Shaping a nanobody against SdhE

The target is the FAD assembly factor SdhE from Gammaproteobacteria, possibly just one domain of it: MSIRPEPSKLRWRCRRGTKELDTLTERYLDDHYAAASLAEQCAFAQLLELQDPELYKILTREHVPDDALVKSIVEKINQT

The starting binder is a nanobody of 126 residues: DVQLVESGGGLVQAGGSLRLSCAASGFTFSKSSMYWGRQAPGKGREWVSGIISKSGLLAYASSVKGRFTISRDNAKNTLYLQMNNLKPEDTALYYCVKWDIKFDSSYSSFYADKYWGQGTQVTVSS

Predicted structure:
């Protein structure tokens, strides 16, 4: 029984075959995921279920939903 | 219309069990991520457990690990939380939560499709 969405399963979903998406999603998983709230962790897991064009637009700030959890993830991903 | 109606709360002694139910309508239940949250007296809301839609990944707060089990019955459009070995610190108003990221083609934009139920009270006496 997992305490949070299992990082190893999420890492598999970060490998989308697009260098930019792989880099952005894996960076969040490496640098921010463990310290995030359960809500944010679940939000990240759900973002990884989006199709690549949709995910790309969100993570590069083209179309960011007005939602605190998604905004927090996008901010953290783009810090580095 | 999205509706989330919680039930199954009540007063129980420490060590006891309750099963919460959330009757859902107005959306494709099997394709949505579903969560349980709670708010204890004098505290903010916290997320307790979740099922991530397509992946099927389960999540639990560390405070409830091994005691709570989230499940869903897609045929009945119902989300469950089995709570065992209840403690006084589990006393809270428990909410069913739907949270999905969606694309609205009418406005060509992404939005968070988020709904909370009214909640069901769980009170654990020592």
């Amino acid at each position: 029984m997992s305490i949070r969405p299992e990082p190893s399963k999420l890492r598999w979903r970060c490998r989308r075959g697009t260098k930019e998406l792989d880099t952005l999603t894996e960076r969040y998983l490496d640098d921010h995921y463990a310290a995030a709230s359960l809500a944010e962790q679940c939000a990240f897991a759900q973002l990884l279920e989006l199709q690549d064009p949709e995910l790309y637009k969100i993570l590069t700030r083209e179309h960011v939903p007005d939602d605190a959890l998604v905004k927090s993830i996008v901010e953290k991903i783009n810090q580095t | 219309d999205v509706q989330l109606v919680e039930s199954g709360g009540g007063l129980v002694q420490a060590g006891g069990s309750l099963r919460l139910s959330c009757a859902a309508s107005g959306f494709t239940f099997s394709k949505s991520s579903m969560y349980w949250g709670r708010q204890a007296p004098g505290k903010g809301r916290e997320w307790v457990s979740g099922i991530i839609s397509k992946s099927g990944l389960l999540a639990y707060a560390s405070s409830v690990k091994g005691r709570f089990t989230i499940s869903r019955d897609n045929a009945k459009n119902t989300l469950y939380l089995q709570m065992n070995n209840l403690k006084p610190e589990d006393t809270a108003l428990y909410y069913c939560v739907k949270w999905d990221i969606k694309f609205d083609s009418s406005y060509s934009s992404f939005y968070a499709d988020k709904y909370w139920g009214q909640g069901t009270q769980v009170t654990v006496s020592s």

Residues are numbered sequentially along each chain, without an antibody numbering scheme. The site combines a helical stretch of the target, from A39 to E49, with its N-terminal segment and the region from E54 to V70. The nanobody's CDR1 meets target Q46, CDR2 reaches from target P5 across to E49, and CDR3 covers the area around target I58, P65 and V70. Framework residues W47, Y60 and K65 of the binder also touch the target.

Every structure and every effect on binding here comes from calculation, with nothing measured. Each mutant is compared with the parent, meaning the best design so far.

What happens with L57→D in the binder's CDR2? The predicted binding is about the same, so the parent stays. Leucine lies against target P5 and K9, while aspartate keeps the P5 contact and forms salt bridges with target K9 and R13. Binder A59 meanwhile loses its contact with P5, so the new charge pairing may be offset by poorer packing.

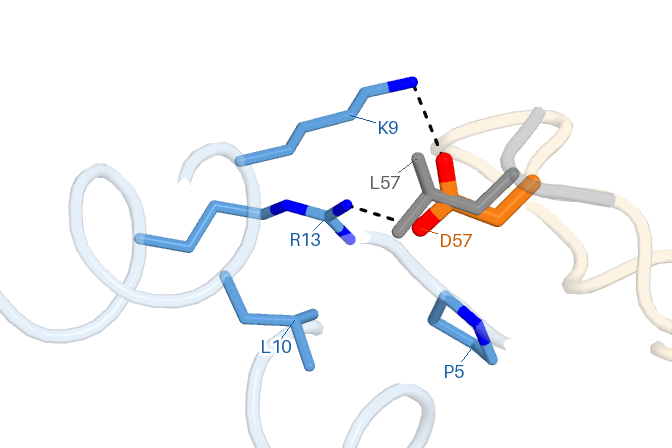
L57→D beside target P5, K9 and R13, with the old side chain gray, the new one orange and target residues blue. Only one of the repeated predictions is pictured each time, with dashes for its possible hydrogen bonds; a bond that most other predictions lack is treated as absent in the text.

How does the binder fare with W99→L and F110→L, both in CDR3? The mutant is expected to be a weaker binder, and it cannot be placed reliably on the target. In the parent, W99 rests on target A43, Q46, D67, L69 and V70, with a hydrogen bond to D67 and a backbone one to Q46. F110 covers target E54, K57, I58, H63 and P65. Leucine is hydrophobic too, but probably too small to replace such broad rings, though we cannot say which substitution costs more.

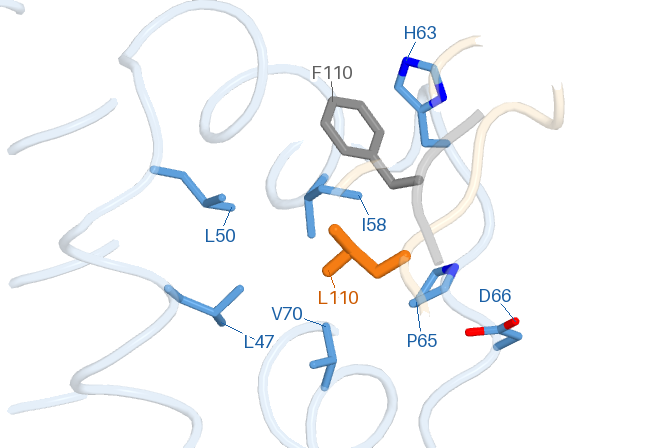
F110→L among target residues including I58, H63, P65 and V70.

What about I52→H with L57→T in CDR2? The calculation finds little difference, and neither is kept. Histidine holds on to target C42 but gives up the isoleucine's contact with A45. Threonine still meets target P5 but no longer K9. The pair trims the contacts without an evident cost.

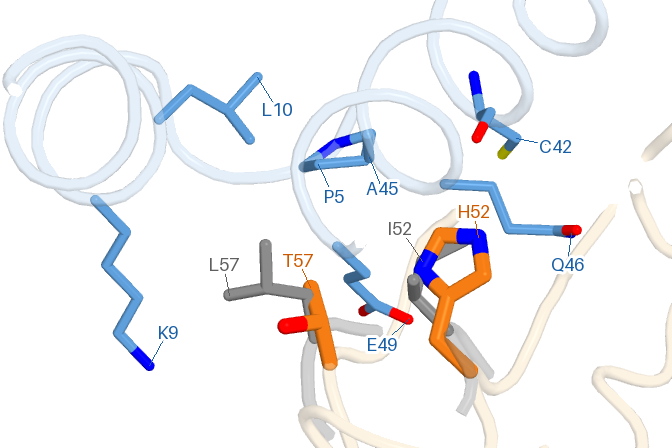
I52→H and L57→T near target P5, K9, C42 and A45.

Suppose we combine Y35→R in CDR1 with A59→V in CDR2? The result is a large predicted loss, with no dependable binding arrangement. The parent's Y35 sits on target C42 and hydrogen-bonds to Q46, and its A59 lies against target R4 and P5. A charged arginine seems a poor match for the nonpolar surface at C42, but this mutant cannot separate its effect from the valine's.

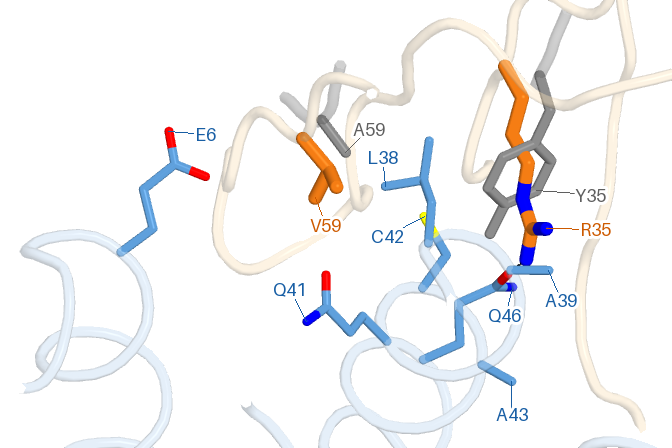
Y35→R and A59→V with target L38, A39, C42 and Q46.

What do S33→G in CDR1 and S53→K in CDR2 do together? This mutant is expected to be a stronger binder and becomes the parent. Serine 33 hydrogen-bonds to target Q46, which glycine only grazes. Serine 53 hardly reaches target E49, whereas lysine lies against Q46. Binder I52 also picks up target P5, and binder Y35 loses its hydrogen bond to Q46. Packing around Q46 may be worth more than those hydrogen bonds, with glycine perhaps making room for the lysine, but the credit belongs to the pair.

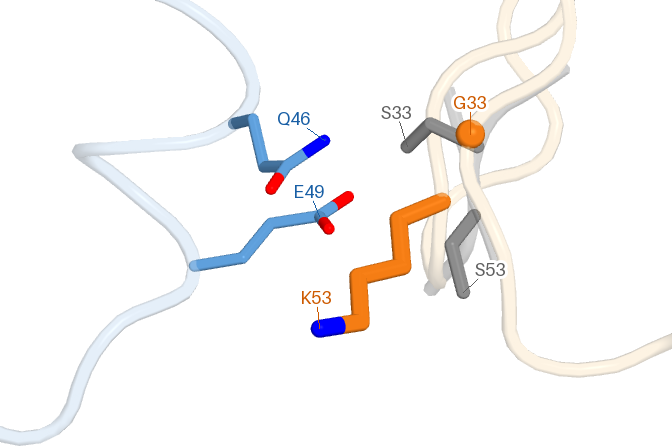
S33→G and S53→K next to target Q46 and E49.

Where does Y35→Q take the new parent? It is strongly disfavored by the calculation, which finds no convincing way to seat the mutant. The tyrosine now only packs against target C42. Glutamine can make hydrogen bonds but has no broad ring, so the shape and bulk of tyrosine are probably what count here.

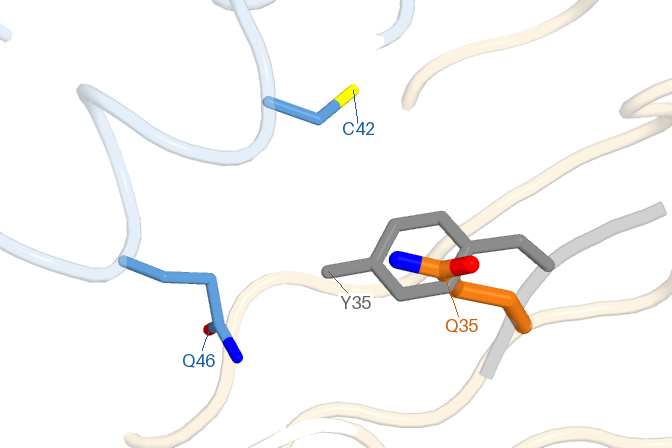
Y35→Q close to target C42 and Q46.

And I52→Y in CDR2? We get a large predicted loss, and the mutant's position on the target is uncertain. Isoleucine fits between target P5, C42 and A45, all small and largely nonpolar. A long, rigid tyrosine plausibly overfills that space.

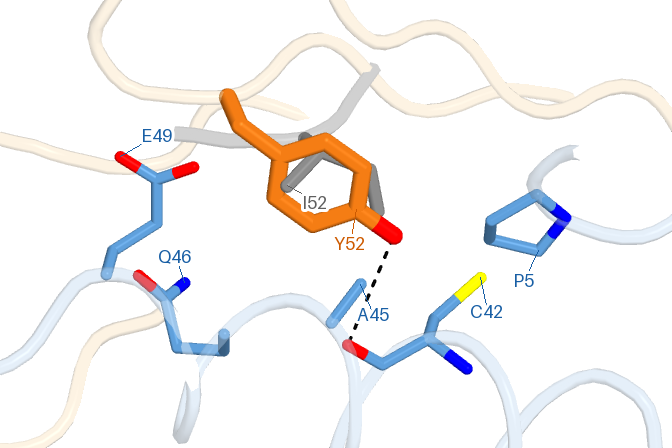
I52→Y among target P5, C42, A45 and Q46.

What follows from K53→S together with F110→H? The mutant is expected to be a much weaker binder. Serine 53 makes a hydrogen bond to target E49 in place of the lysine's packing on Q46. Histidine 110 keeps target I58 and P65 but lets go of E54, K57 and H63, although binder F103 now meets E54. Both positions give up packing, and either could account for much of the loss.

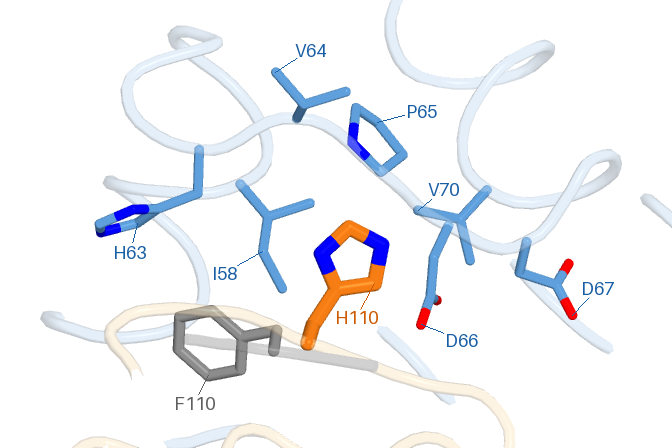
F110→H beside target I58, H63 and P65.

How do S108→N and S109→R in CDR3 compare with the parent? Predicted binding hardly moves, and they are not carried forward. Position 108 trades a backbone hydrogen bond with target H63 for a glancing contact, while neither residue at 109 touches the target consistently. Binder Y60 gains packing on target I3. This stretch of the loop appears to be peripheral.

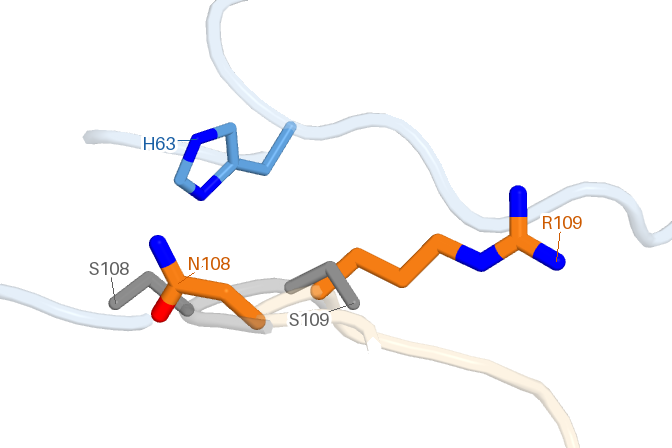
S108→N and S109→R near target H63.

What is the effect of K53→M alone? It brings a predicted loss. Methionine is about as long as lysine, yet only brushes target Q46 and E49. Binder I52 gains a contact with Q46, but binder I101 loses its backbone hydrogen bond to that residue. Length alone seems insufficient, and lysine's charge may help near the acidic E49, although no salt bridge is seen.

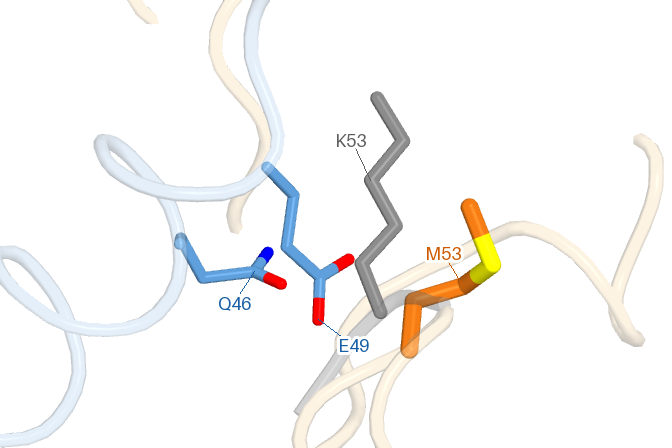
K53→M alongside target Q46 and E49.

Now, what does G33→P do in CDR1? The calculation disfavors it. Proline packs against target Q46, which glycine scarcely touches, and binder Y35 recovers its hydrogen bond there. However, binder K53 comes away from Q46, and binder K54 and S55 lose their backbone hydrogen bonds to target E49. The added ring seems to buy a local contact by unsettling the neighboring CDR2.

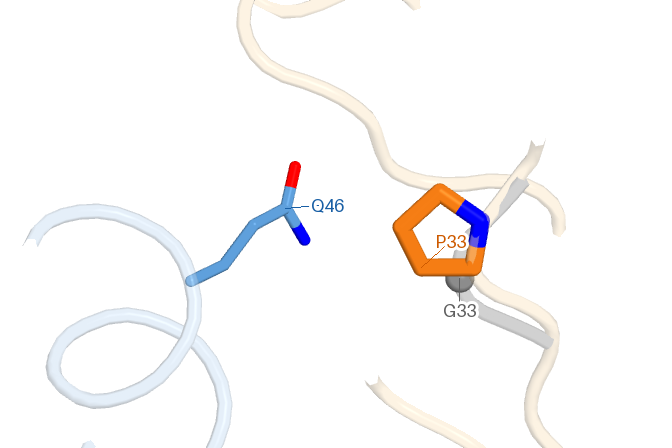
G33→P next to target Q46.

What changes with L58→E in CDR2? There is no appreciable predicted gain or loss, and the parent stands. Leucine only skims target R4, and glutamate makes no lasting contact at all. An acidic side chain presumably needs to point toward a basic partner to profit from it.

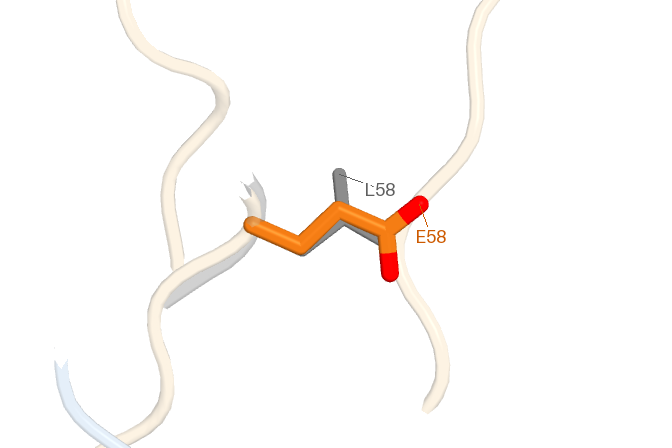
L58→E, with no target residue close enough to be drawn.

Take I52→R: how does it fare? It is expected to be a far weaker binder, and no trustworthy complex emerges. The isoleucine's neighbors, target P5, C42 and A45, offer nothing to balance a buried positive charge. Arginine is also much longer, so both size and charge probably work against it.

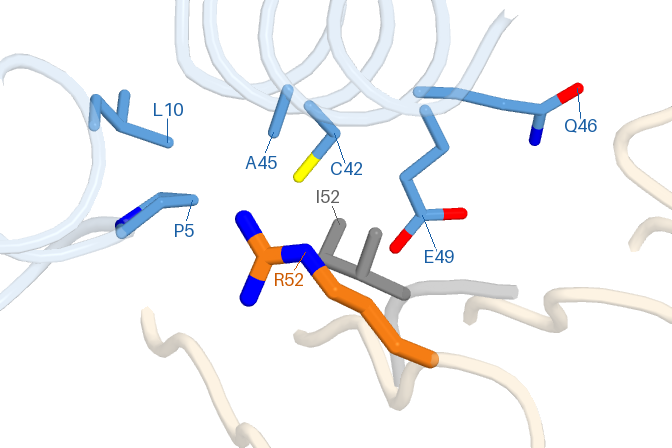
I52→R laid onto the parent's pose, near target P5, C42, A45 and E49.

What comes of pairing Y35→I with A59→F? The pair is heavily disfavored by the calculation. Isoleucine still touches target C42, and phenylalanine extends the alanine's contact with target P5 to R4, L38 and C42. Binder K53 gains target E49, and binder Y60 gains packing on target M1 and a backbone hydrogen bond with S2.

Against that, binder W47 loses target L69, binder K54 stops packing on E49, and binder I101 loses its backbone hydrogen bond to Q46. The new contacts may come from a shifted, poorer overall fit, and neither substitution can be blamed alone.

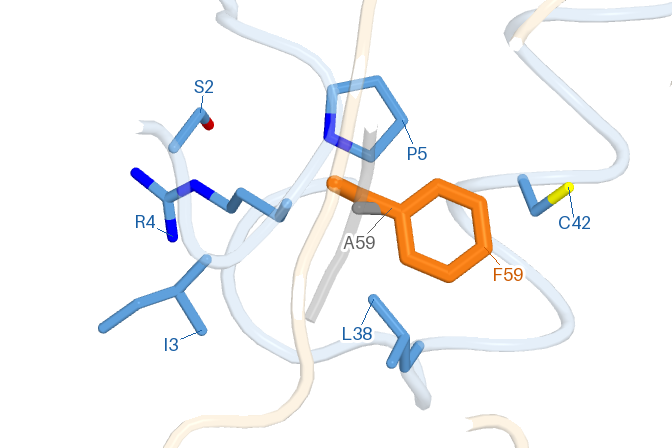
A59→F among target R4, P5, L38 and C42.

And if the substitution is I52→A? The predicted loss is large. Alanine gives up target P5, C42 and A45 and only just reaches E49. Binder K53 loses its packing on target Q46, while binder Y35 regains its hydrogen bond to it. Alanine probably leaves a gap, just as tyrosine and arginine seem to crowd the site. Histidine, nearer to isoleucine in size, is tolerated in the earlier parent alongside L57→T.

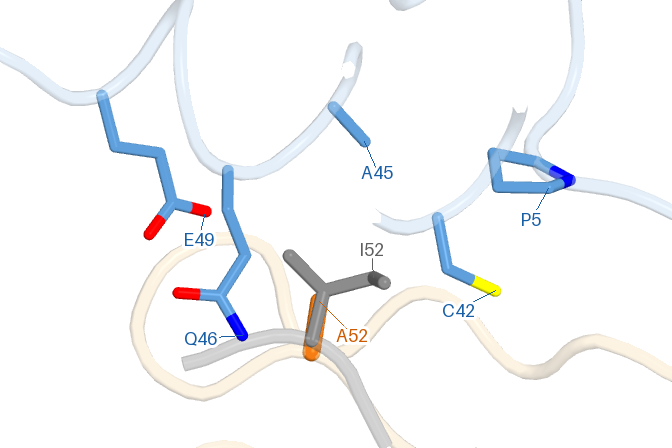
I52→A with target P5, C42, A45 and E49.

What does A59→V do by itself? The mutant is expected to bind about as well as the parent and is set aside. Valine keeps target P5 and adds L38, while binder I52 loses P5, an apparently even trade. This points to Y35→R as the likelier cause of the loss when the two are combined, although that mutant has a different parent.

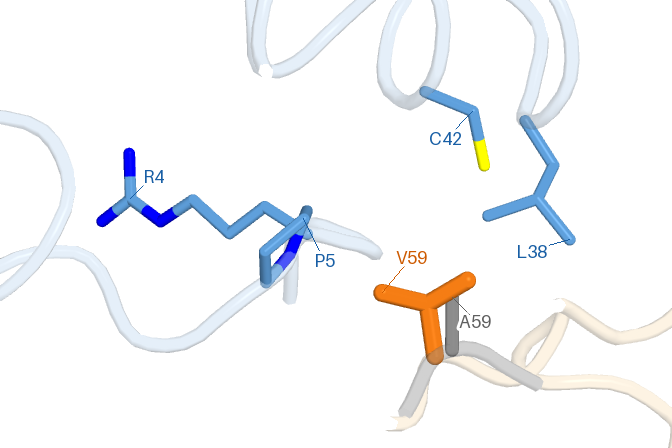
A59→V beside target P5, L38 and C42.

How about F110→Y with Y111→F in CDR3? The calculation is indifferent, so the parent is retained. Tyrosine 110 preserves the contacts with target E54, I58, H63 and P65, dropping only K57. Either ring at 111 makes only marginal contact with P65. A six-membered aromatic ring at 110 seems to serve with or without a hydroxyl, whereas the mutants carrying leucine or histidine there, each with another substitution, are predicted losses.

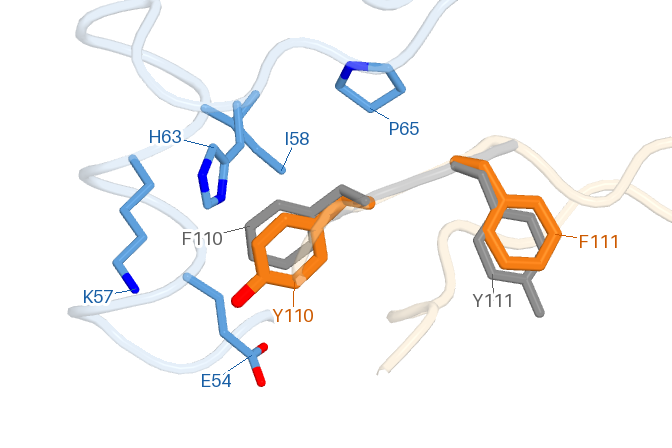
F110→Y and Y111→F near target E54, K57, I58, H63 and P65.

What happens when I52→R is joined by K53→S? The mutant is expected to bind much more weakly, and it has no well-defined place on the target. It removes both the isoleucine that meets target P5, C42 and A45 and the lysine that meets Q46. Since I52→R alone is already a large predicted loss, we learn only that removing the adjacent positive charge does not rescue it.

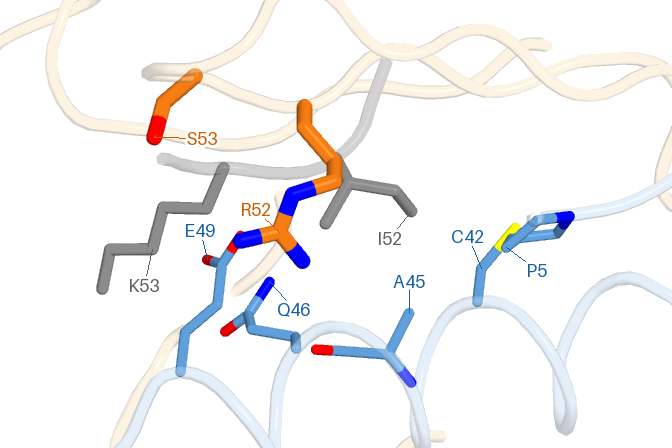
I52→R and K53→S laid onto the parent's pose, near target C42, A45, Q46 and E49.

What does L57→D do in the parent that carries G33 and K53? Here it is a predicted gain, and the mutant becomes the parent. Leucine packs only against target K9, whereas aspartate forms salt bridges with K9 and R13. Binder F110 loses its contact with target K57.

The same substitution makes the same salt bridges in the starting design with no clear benefit. The difference may be that leucine now has no contact with target P5, and binder A59 keeps its own this time, though the contacts do not settle the matter. A substitution's value can depend on the residues around it.

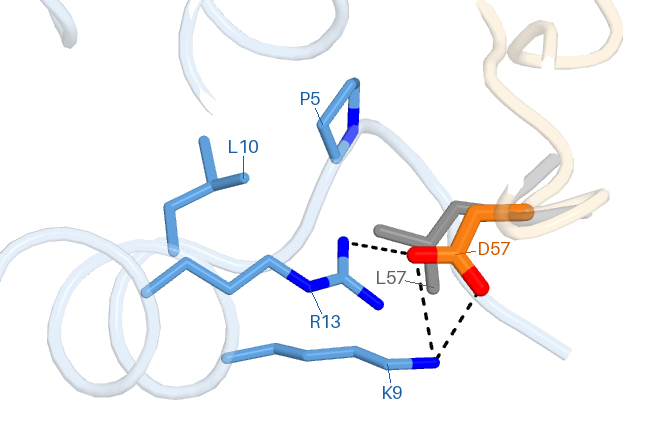
L57→D facing target K9 and R13, with P5 and L10 nearby.

The best design overall carries S33→G, S53→K and L57→D. It is expected to be a much stronger binder than the starting design, and its interface is predicted with moderate confidence.

Its sequence is: DVQLVESGGGLVQAGGSLRLSCAASGFTFSKSGMYWGRQAPGKGREWVSGIIKKSGDLAYASSVKGRFTISRDNAKNTLYLQMNNLKPEDTALYYCVKWDIKFDSSYSSFYADKYWGQGTQVTVSS

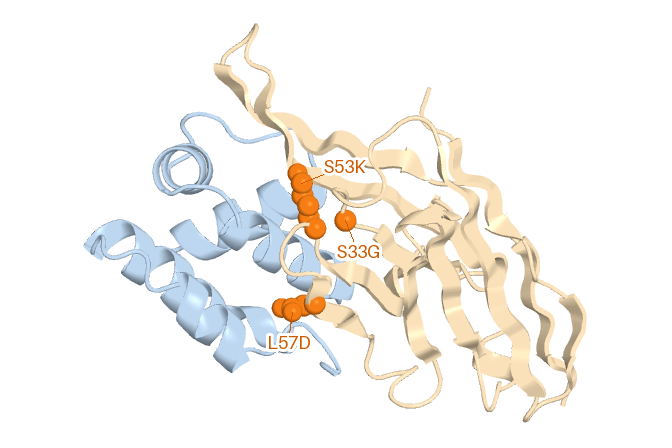
The final complex, with the target pale blue, the binder pale orange and the side chains that differ from the start as orange spheres.

So what does this target want from a binder? The predictions favor close packing on the helix bearing target C42 and A45, supplied by tyrosine at binder position 35 and a medium-sized side chain, such as isoleucine, at 52. In CDR3 they favor large aromatics, with W99 spanning target A43, Q46, L69 and V70, and phenylalanine or tyrosine at 110 over target I58 and P65. The evidence for those CDR3 positions comes from paired substitutions.

Around this core, the calculation favors glycine at binder position 33 together with lysine at 53 beside target Q46 and, in that setting, aspartate at 57 facing target K9 and R13. The best design also retains hydrogen bonds from binder K54 and S55 to target E49 and from the backbone of binder I101 to Q46, along with a salt bridge from binder K114 to target D67.

The predictions argue against replacing binder Y35, putting a tiny, bulky or long charged side chain at 52, or using proline at 33 or methionine at 53. The changes tried at binder positions 58, 108, 109 and 111 make little predicted difference, and added contacts seem to help only when they leave the rest of the interface in place.